# A minibinder against an SRPBCC domain-containing protein

The binder covers a largely helical patch of the target, an SRPBCC domain-containing protein from a Gammaproteobacteria bacterium. Loops and a strand border the patch, bringing charged side chains close to nonpolar ones. All structures and binding outcomes here come from computation, not experiment.

Target sequence: MSLHNHLELMPSVATRAVTVRVSRQFTGTIECVFDAWLDPVTAGSFLFATDAGEVVRTEIDARIGGRFSFVRRENGTEIRRAGEYLSIDRPHLLAFSLSDNTRKPTDDRVIIELASVGLGSLLVLTHEMGLERYADRHRVESEWRRRLGMLAFICPIPRGAHFSPVQRRSVTLV

Starting binder, 76 residues: MLNLKGIRLMYQIFTKMREEYGSLEKFSDKEFEEKLEEFVEKNPEYKKKYEELKNAFSDLSEDEFMEMLAQYRFLL

Folding the sequences together gives this model.
């Protein structure tokens, strides 16, 4: 008797059993960090752009049940990633599914939670995926760490050692 | 308006520098400038990226540009 007979009797057992969690502090406010996920210009830049590929199209319908998509051109080939917003509670919670071109029951789910820490913020990201994806877990973690690292450059709030070019110019002229 | 191309180039260069030198925060501003020059000179792929980065921020003086780079390393 194979294990698959039990899965047929319990159809929800196989969904999203693998979890990757990463966290990162940011100097930016929770509003700045949150809003970057939904801004068509900035979201593509940290979520989908790669060293070898530029994002050439971005579509975001930022509402629960709304869809999003990014298209990257890499070596003459277009690569697309899409999903659906599952929860939007600005500026504390964002959740969405990820799929290639279609909505599927086994799509990955990503949950972002934000809280203020001093003048900055703490982001906790949870990526849920199917058991068949267990071998991918370290790659998925590494990719999220890279993406969140880029996001930190997008949302600086220079107090103390950090600065934006506009604020630095003002200080210099005084 | 954010200069996202320039910011992405900066992140790519700094990430690679961290792989080679470790934390960039340990350097003084002058040491960071010296390590950046050394890194760019010995890595032709990143020399091209560095030229693109300078062009993306061509509105800044050389001093303003280097000061911006020095500050951004703390965000890595």
């Amino acid at each position: 008797m194979s294990l698959h007979n039990h899965l047929e009797l319990m159809p929800s057992v196989a969904t999203r059993a693998v979890t990757v969690r990463v966290s990162r502090q940011f100097t930016g406010t929770i509003e700045c960090v949150f809003d970057a996920w939904l801004d068509p210009v900035t979201a593509g830049s940290f979520l989908f752009a790669t060293d070898a590929g530029e994002v050439v199209r971005t579509e975001i319908d930022a509402r629960i049940g709304g869809r999003f998509s990014f298209v990257r051109r890499e070596n003459g080939t277009e690569i697309r990633r899409a999903g659906e917003y599952l929860s939007i509670d600005r500026p504390h919670l964002l959740a969405f599914s990820l799929s290639d071109n279609t909505r599927k029951p086994t799509d990955d789910r990503v949950i972002i939670e934000l809280a203020s820490v001093g003048l900055g913020s703490l982001l906790v990201l949870t990526h849920e995926m199917g058991l068949e994806r267990y071998a991918d877990r370290h790659r998925v973690e590494s990719e999220w760490r890279r993406r969140l690292g880029m996001l930190a450059f997008i949302c600086p709030i220079p107090r103390g050692a950090h600065f934006s070019p506009v604020q630095r110019r003002s200080v210099t002229l005084v | 308006m954010l200069n996202l191309k320039g910011i992405r180039l900066m992140y790519q260069i700094f990430t690679k520098m961290r792989e080679e030198y470790g934390s960039l925060e340990k350097f003084s501003d002058k040491e960071f400038e010296e390590k950046l020059e050394e890194f760019v000179e010995k890595n032709p792929e990143y020399k091209k990226k560095y030229e693109e980065l300078k062009n993306a921020f061509s509105d800044l003086s050389e001093d303003e540009f280097m000061e911006m780079l020095a500050q951004y390393r703390f965000l890595l």

The binder meets the target mainly through helices 1 and 4. Mutations are always in the binder, and each design is compared with its parent, the best design so far.

## 1. Position 7

The mutation is I to Y at position 7, where the helix 1 isoleucine rests against target M150 and F153. With this mutation, the binder likely ranks far below the parent. No reliable bound arrangement emerges, so the new contacts are unknown. Tyrosine may be too bulky or polar for this spot. The parent stays.

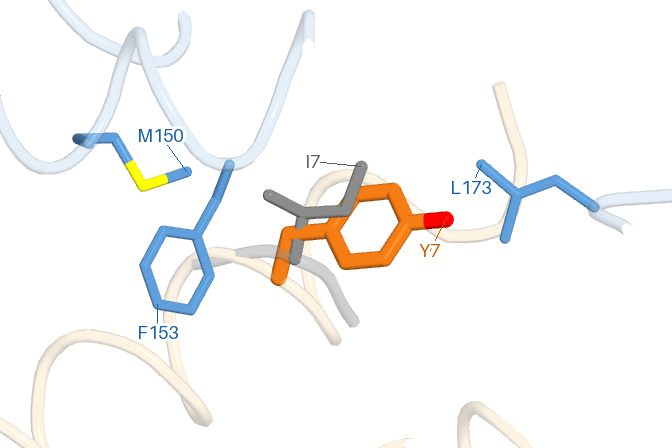
I to Y at position 7 near target M150, F153 and L173, with the old side chain gray, the new one orange and target residues blue. Each close-up shows one of several predicted models, with close polar atoms joined by dashes; the text goes by what most predictions agree on, which may be fewer bonds.

## 2. Position 11

Y11, in binder helix 1, hydrogen-bonds to the backbone of target R146 and lies against G149, M150 and F153. If you change Y to F at position 11, predicted binding goes up. F11 touches all the same residues without the hydrogen bond, while the binder shifts and its M68 leaves target F163. The hydroxyl probably costs more to bury than its bond repays. This design becomes the parent.

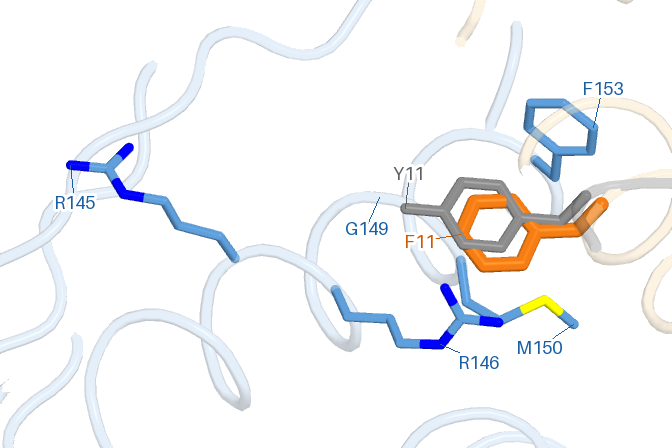
Y to F at position 11, with target R146, G149, M150 and F153.

## 3. Positions 64 and 74

Consider E to K at position 64 and F to L at position 74, helix 4 sites with no lasting hold on the target. Together they are predicted to help binding. The binder moves, but neither new residue engages the target, so the contacts do not explain the gain. Both mutations carry forward.

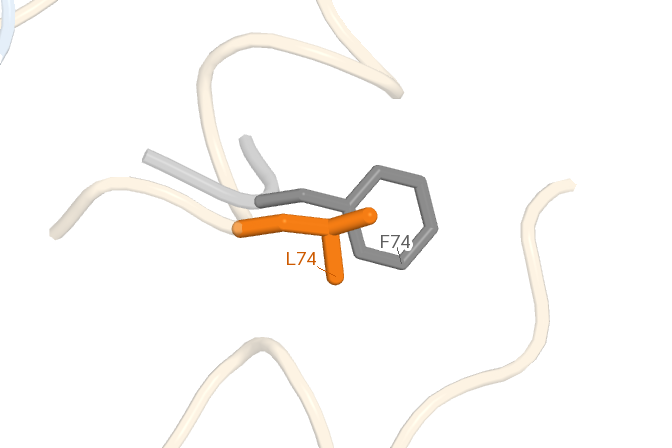
F to L at position 74, with no target residue near enough to draw.

## 4. Positions 2, 18 and 25

This design changes L to K at position 2, R to N at position 18 and E to S at position 25. Of these, only L2 reaches the target, grazing I154. Our calculations indicate that the set favors complex formation. None of the new residues makes a stable contact, but the binder resettles with its M1 against target I154, which may contribute. The design becomes the parent.

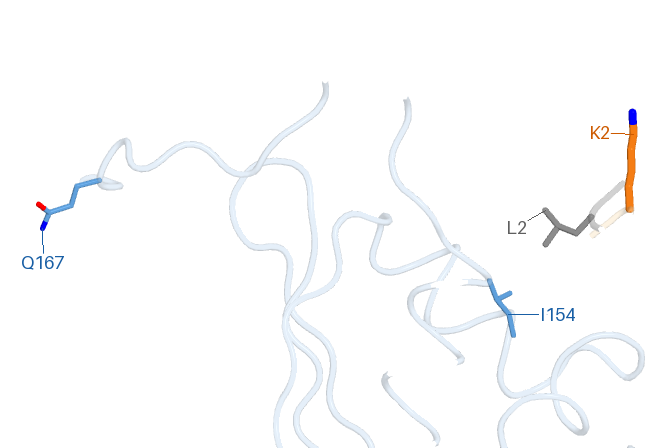
L to K at position 2, with target I154 and Q167.

## 5. Positions 8, 12 and 67

The mutations are R to K at position 8, Q to E at position 12 and E to F at position 67. Binder R8 touches target S45 and M150 and hydrogen-bonds to the T50 backbone. Q12 lies against target D51, and E67 forms a salt bridge with target R159.

With these mutations, the binder likely ranks far below the parent. K8 pairs with target E54 and retains M150, but loses the backbone bond. E12 puts negative charge beside target D51, and F67 trades the salt bridge for contact with target Q167. Repulsion and lost polar bonds could each contribute. The parent stays.

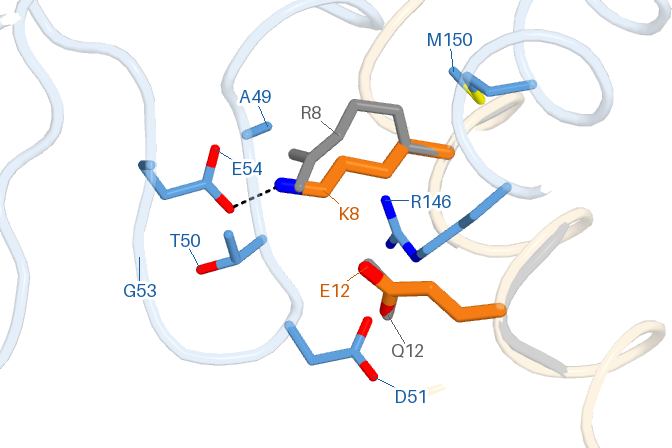
R to K at position 8 and Q to E at position 12 near target T50, D51, E54 and M150, with the old binder overlaid on the new pose.

## 6. Positions 11, 15, 67 and 70

Binder F11 sits against target R146, G149, M150 and F153, T15 brushes R146, E67 pairs with R159, and A70 has no regular partner. If you change F to Y at position 11, T to Q at position 15, E to Y at position 67 and A to T at position 70, predicted binding drops sharply.

Y11 regains its bond to the target R146 backbone, and Y67 touches target T172 in place of the salt bridge. Q15 and T70 add little, though binder Q12 gains a hydrogen bond to target D51. The restored hydroxyl is a suspect, given design 2, as is the lost charge pair. Nothing carries forward.

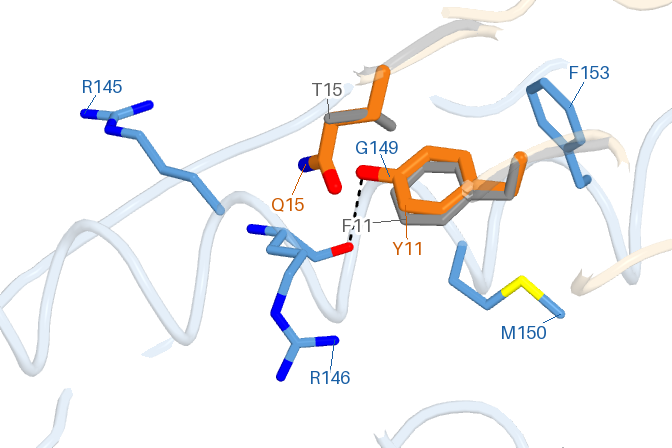
F to Y at position 11 and T to Q at position 15 near target R146, G149, M150 and F153, with the old binder overlaid on the new pose.

## 7. Positions 4, 15, 49 and 75

Take L to I at position 4, T to S at position 15, K to G at position 49 and L to V at position 75. Binder L4 touches target V41, T42, S45 and I154, while T15 and K49 skim target R146 and D51, respectively. L75 contacts target F153, P156 and I157, and its backbone hydrogen-bonds to R24.

The combination is predicted to hurt binding. I4 retains only target I154, which binder M1 leaves. V75 keeps R24 and F153 but exchanges P156 and I157 for A152. S15 still skims the target, and G49 loses touch. Side chains branched near the backbone may lack leucine's reach here. The parent stays.

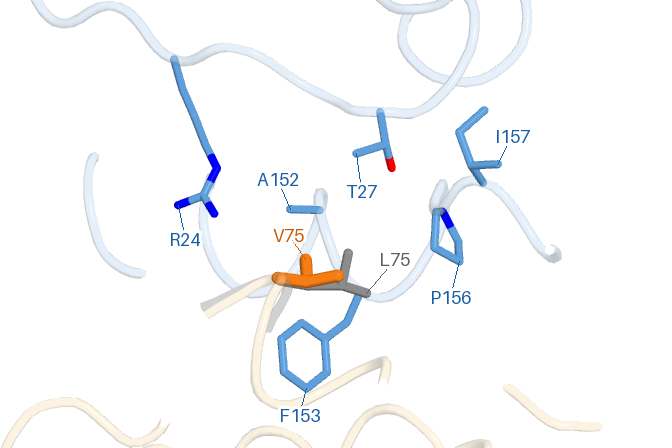
L to V at position 75, with target R24, A152, F153, P156 and I157.

## 8. Positions 11, 46 and 67

This design changes F to I at position 11, Y to L at position 46 and E to R at position 67. In the parent, F11 covers the target helix from R146 to F153, Y46 grazes target D51, and E67 pairs with target R159.

Our calculations indicate that the set strongly disfavors complex formation, and they yield no dependable placement. Isoleucine may not replace the flat ring, and R67 could repel target R159, but the effects cannot be separated. The parent stays.

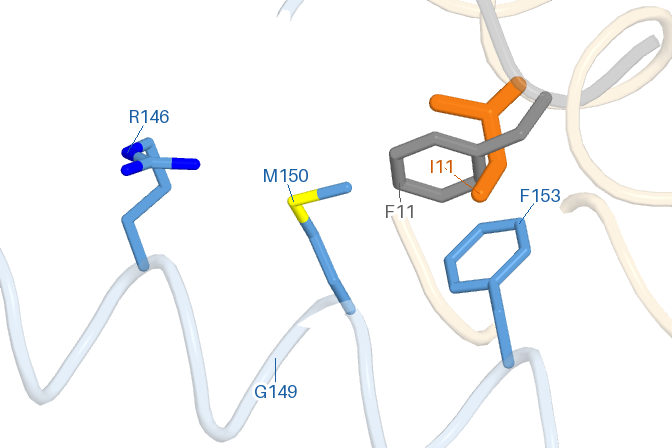
F to I at position 11, with target R146, G149, M150 and F153.

## 9. Positions 72 and 75

The mutations are Y to W at position 72 and L to F at position 75. Both helix 4 residues touch target F153, and L75 also meets P156, I157 and, through its backbone, R24. With the pair, the binder likely ranks far below the parent.

W72 adds target P156 and a hydrogen bond to the F153 backbone. F75 reaches target T27 but loses I157 and the R24 bond. The larger rings may push the helix out of place. Neither mutation is kept.

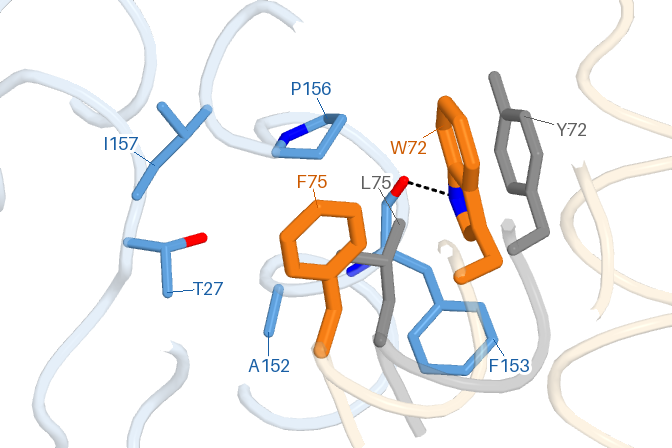
Y to W at position 72 and L to F at position 75, with target T27, F153, P156 and I157.

## 10. Position 55

N55, in binder helix 3, has no consistent target contact. If you change N to K at position 55, predicted binding stays about the same. The binder shifts, but K55 also finds no partner, probably leaving its charge in solvent. The parent stays.

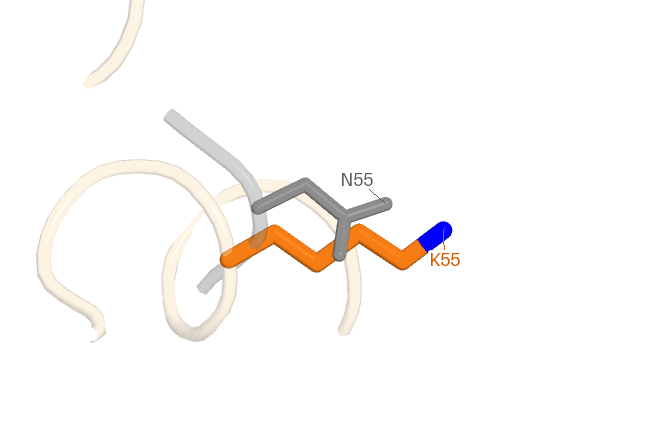
N to K at position 55, with no target residue within drawing range.

## 11. Positions 1, 4, 8 and 12

Consider M to A at position 1, L to G at position 4, R to E at position 8 and Q to Y at position 12. Binder M1 touches target I154, and L4 meets V41, T42, S45 and I154. R8 engages target S45, T50 and M150, and Q12 meets D51.

The set is predicted to hurt binding badly. The binder docks differently, with G4 at target D89, E8 at target A115 and S116, and A1 and Y12 unengaged. Stripping nonpolar side chains and reversing a charge near target D51 probably undermine the original fit. The parent stays.

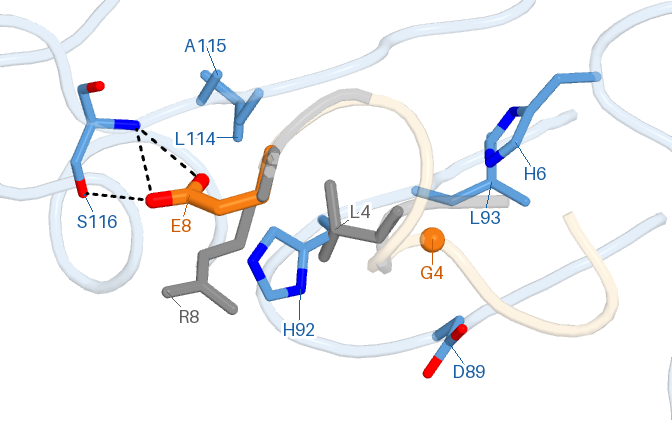
L to G at position 4 and R to E at position 8 near target D89, A115 and S116, with the old binder overlaid on the new pose.

## 12. Positions 1, 12, 14 and 64

This design changes M to H at position 1, Q to M at position 12, F to L at position 14 and K to Q at position 64. Binder M1, Q12 and F14 touch target I154, D51 and F153, respectively, and K64 has no regular partner.

Our calculations indicate that the set favors complex formation. M12 and L14 keep their predecessors' contacts, while H1 and Q64 are free of the target. As the binder adjusts, its R8 stops resting on target S45 and gains a salt bridge with D51. That pairing may help, though no single mutation can take credit. The design becomes the parent.

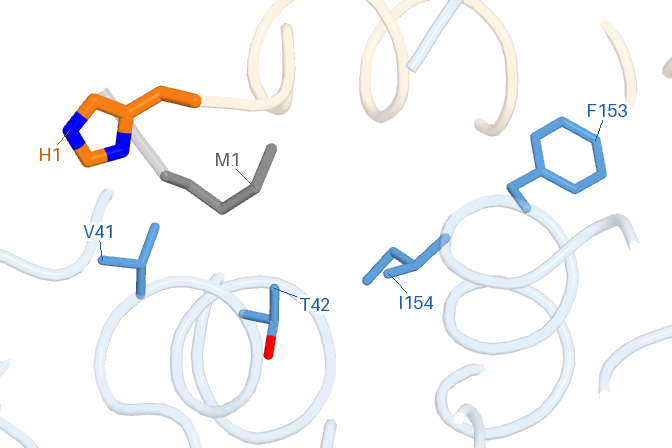
M to H at position 1, with target V41, T42, F153 and I154.

## 13. Positions 2 and 72

The mutations are K to N at position 2 and Y to W at position 72. In the current parent, K2 lies against target I154 and hydrogen-bonds to its backbone, while Y72 touches target F153. With both mutations, the binder likely ranks far below the parent.

N2 loses I154, W72 retains F153, and binder R8 loses its salt bridge with target D51. Asparagine may be too short, and tryptophan may fit poorly, as in design 9, though it is never tested alone. The parent stays.

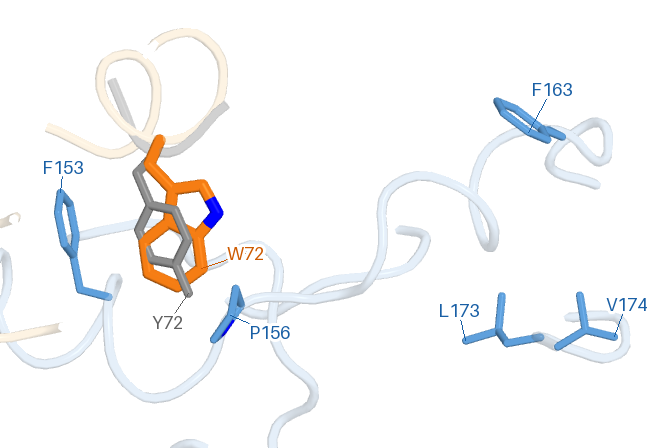
Y to W at position 72, with target F153, P156, F163 and L173.

## 14. Position 72

Binder Y72 rests against target F153. If you change Y to G at position 72, predicted binding falls steeply. G72 hardly reaches F153, and binder R8 switches from target S45, A49 and D51 to T50 and E54. Glycine probably leaves a gap and loosens helix 4. With the tryptophan designs, this suggests a need for a tyrosine-sized side chain. The parent stays.

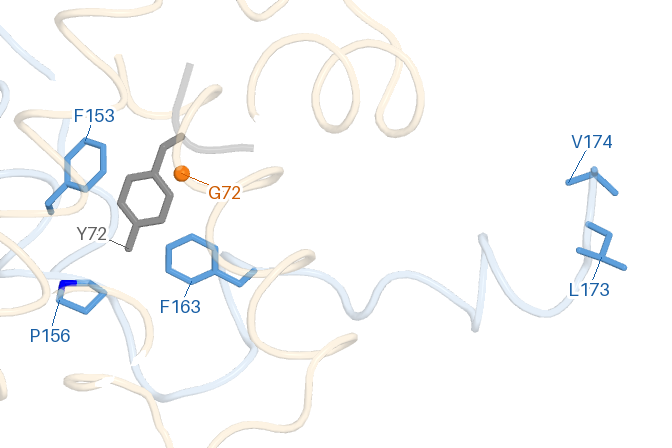
Y to G at position 72, with target F153, P156, F163 and L173.

## 15. Positions 4, 11 and 75

Take L to M at position 4, F to Y at position 11 and L to M at position 75. Binder L4 touches target V41, T42 and I154, F11 covers R146, G149, M150 and F153, and L75 engages R24 and F153.

The combination is predicted to hurt binding. M4 trades target V41 for S45, M75 keeps the same partners, and Y11 again bonds to the target R146 backbone. Binder R8 still touches target S45 but loses its bond there and its D51 salt bridge. The hydroxyl and these losses are plausible causes. The parent stays.

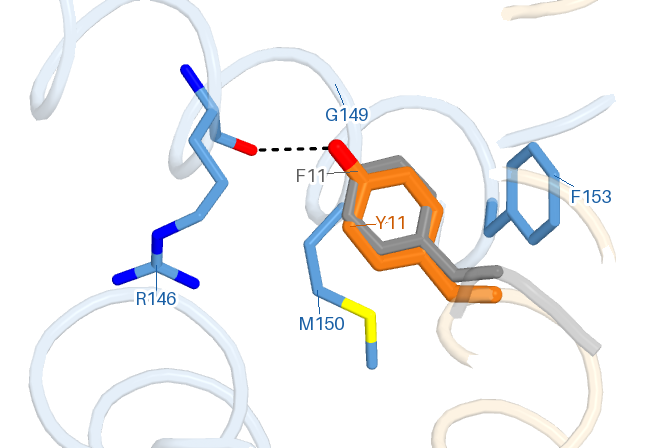
F to Y at position 11, with target R146, G149, M150 and F153.

## The best design

Design 12, which also carries the mutations of designs 2, 3 and 4, is the best. It has a confidently modelled interface and is predicted to bind far better than the starting binder.

Final sequence: HKNLKGIRLMFMILTKMNEEYGSLSKFSDKEFEEKLEEFVEKNPEYKKKYEELKNAFSDLSEDQFMEMLAQYRLLL

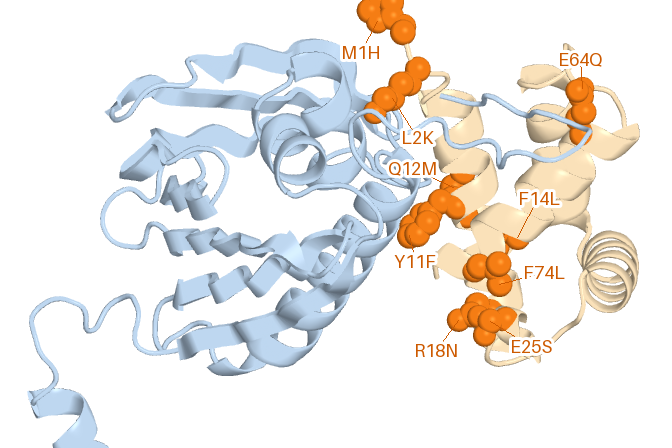
The final complex, with the target pale blue, the binder pale orange and side chains that differ from the start as orange spheres.

## What this target wants

The predictions favor a nonpolar collar around target F153, formed by binder I7, M10, F11, L14, Y72, L75 and L76. Single mutations give the firmest lessons: phenylalanine over tyrosine at 11, isoleucine over tyrosine at 7, and tyrosine over glycine at 72.

Combined mutations give weaker support to leucine at 4, against target V41, T42 and I154, and at 75, where the backbone bonds to target R24. At the rim, the favored design has K2 at the target I154 backbone, R8 paired with target D51, an uncharged residue at 12, and E67 paired with a target arginine, R169 in the final model.

The predictions argue against enlarging positions 7, 72 or 75, cutting interface side chains down to glycine, placing acids near target D51, or giving up the acid at 67. An extra hydrogen bond does not reliably improve predicted binding, and close nonpolar fit appears to matter more.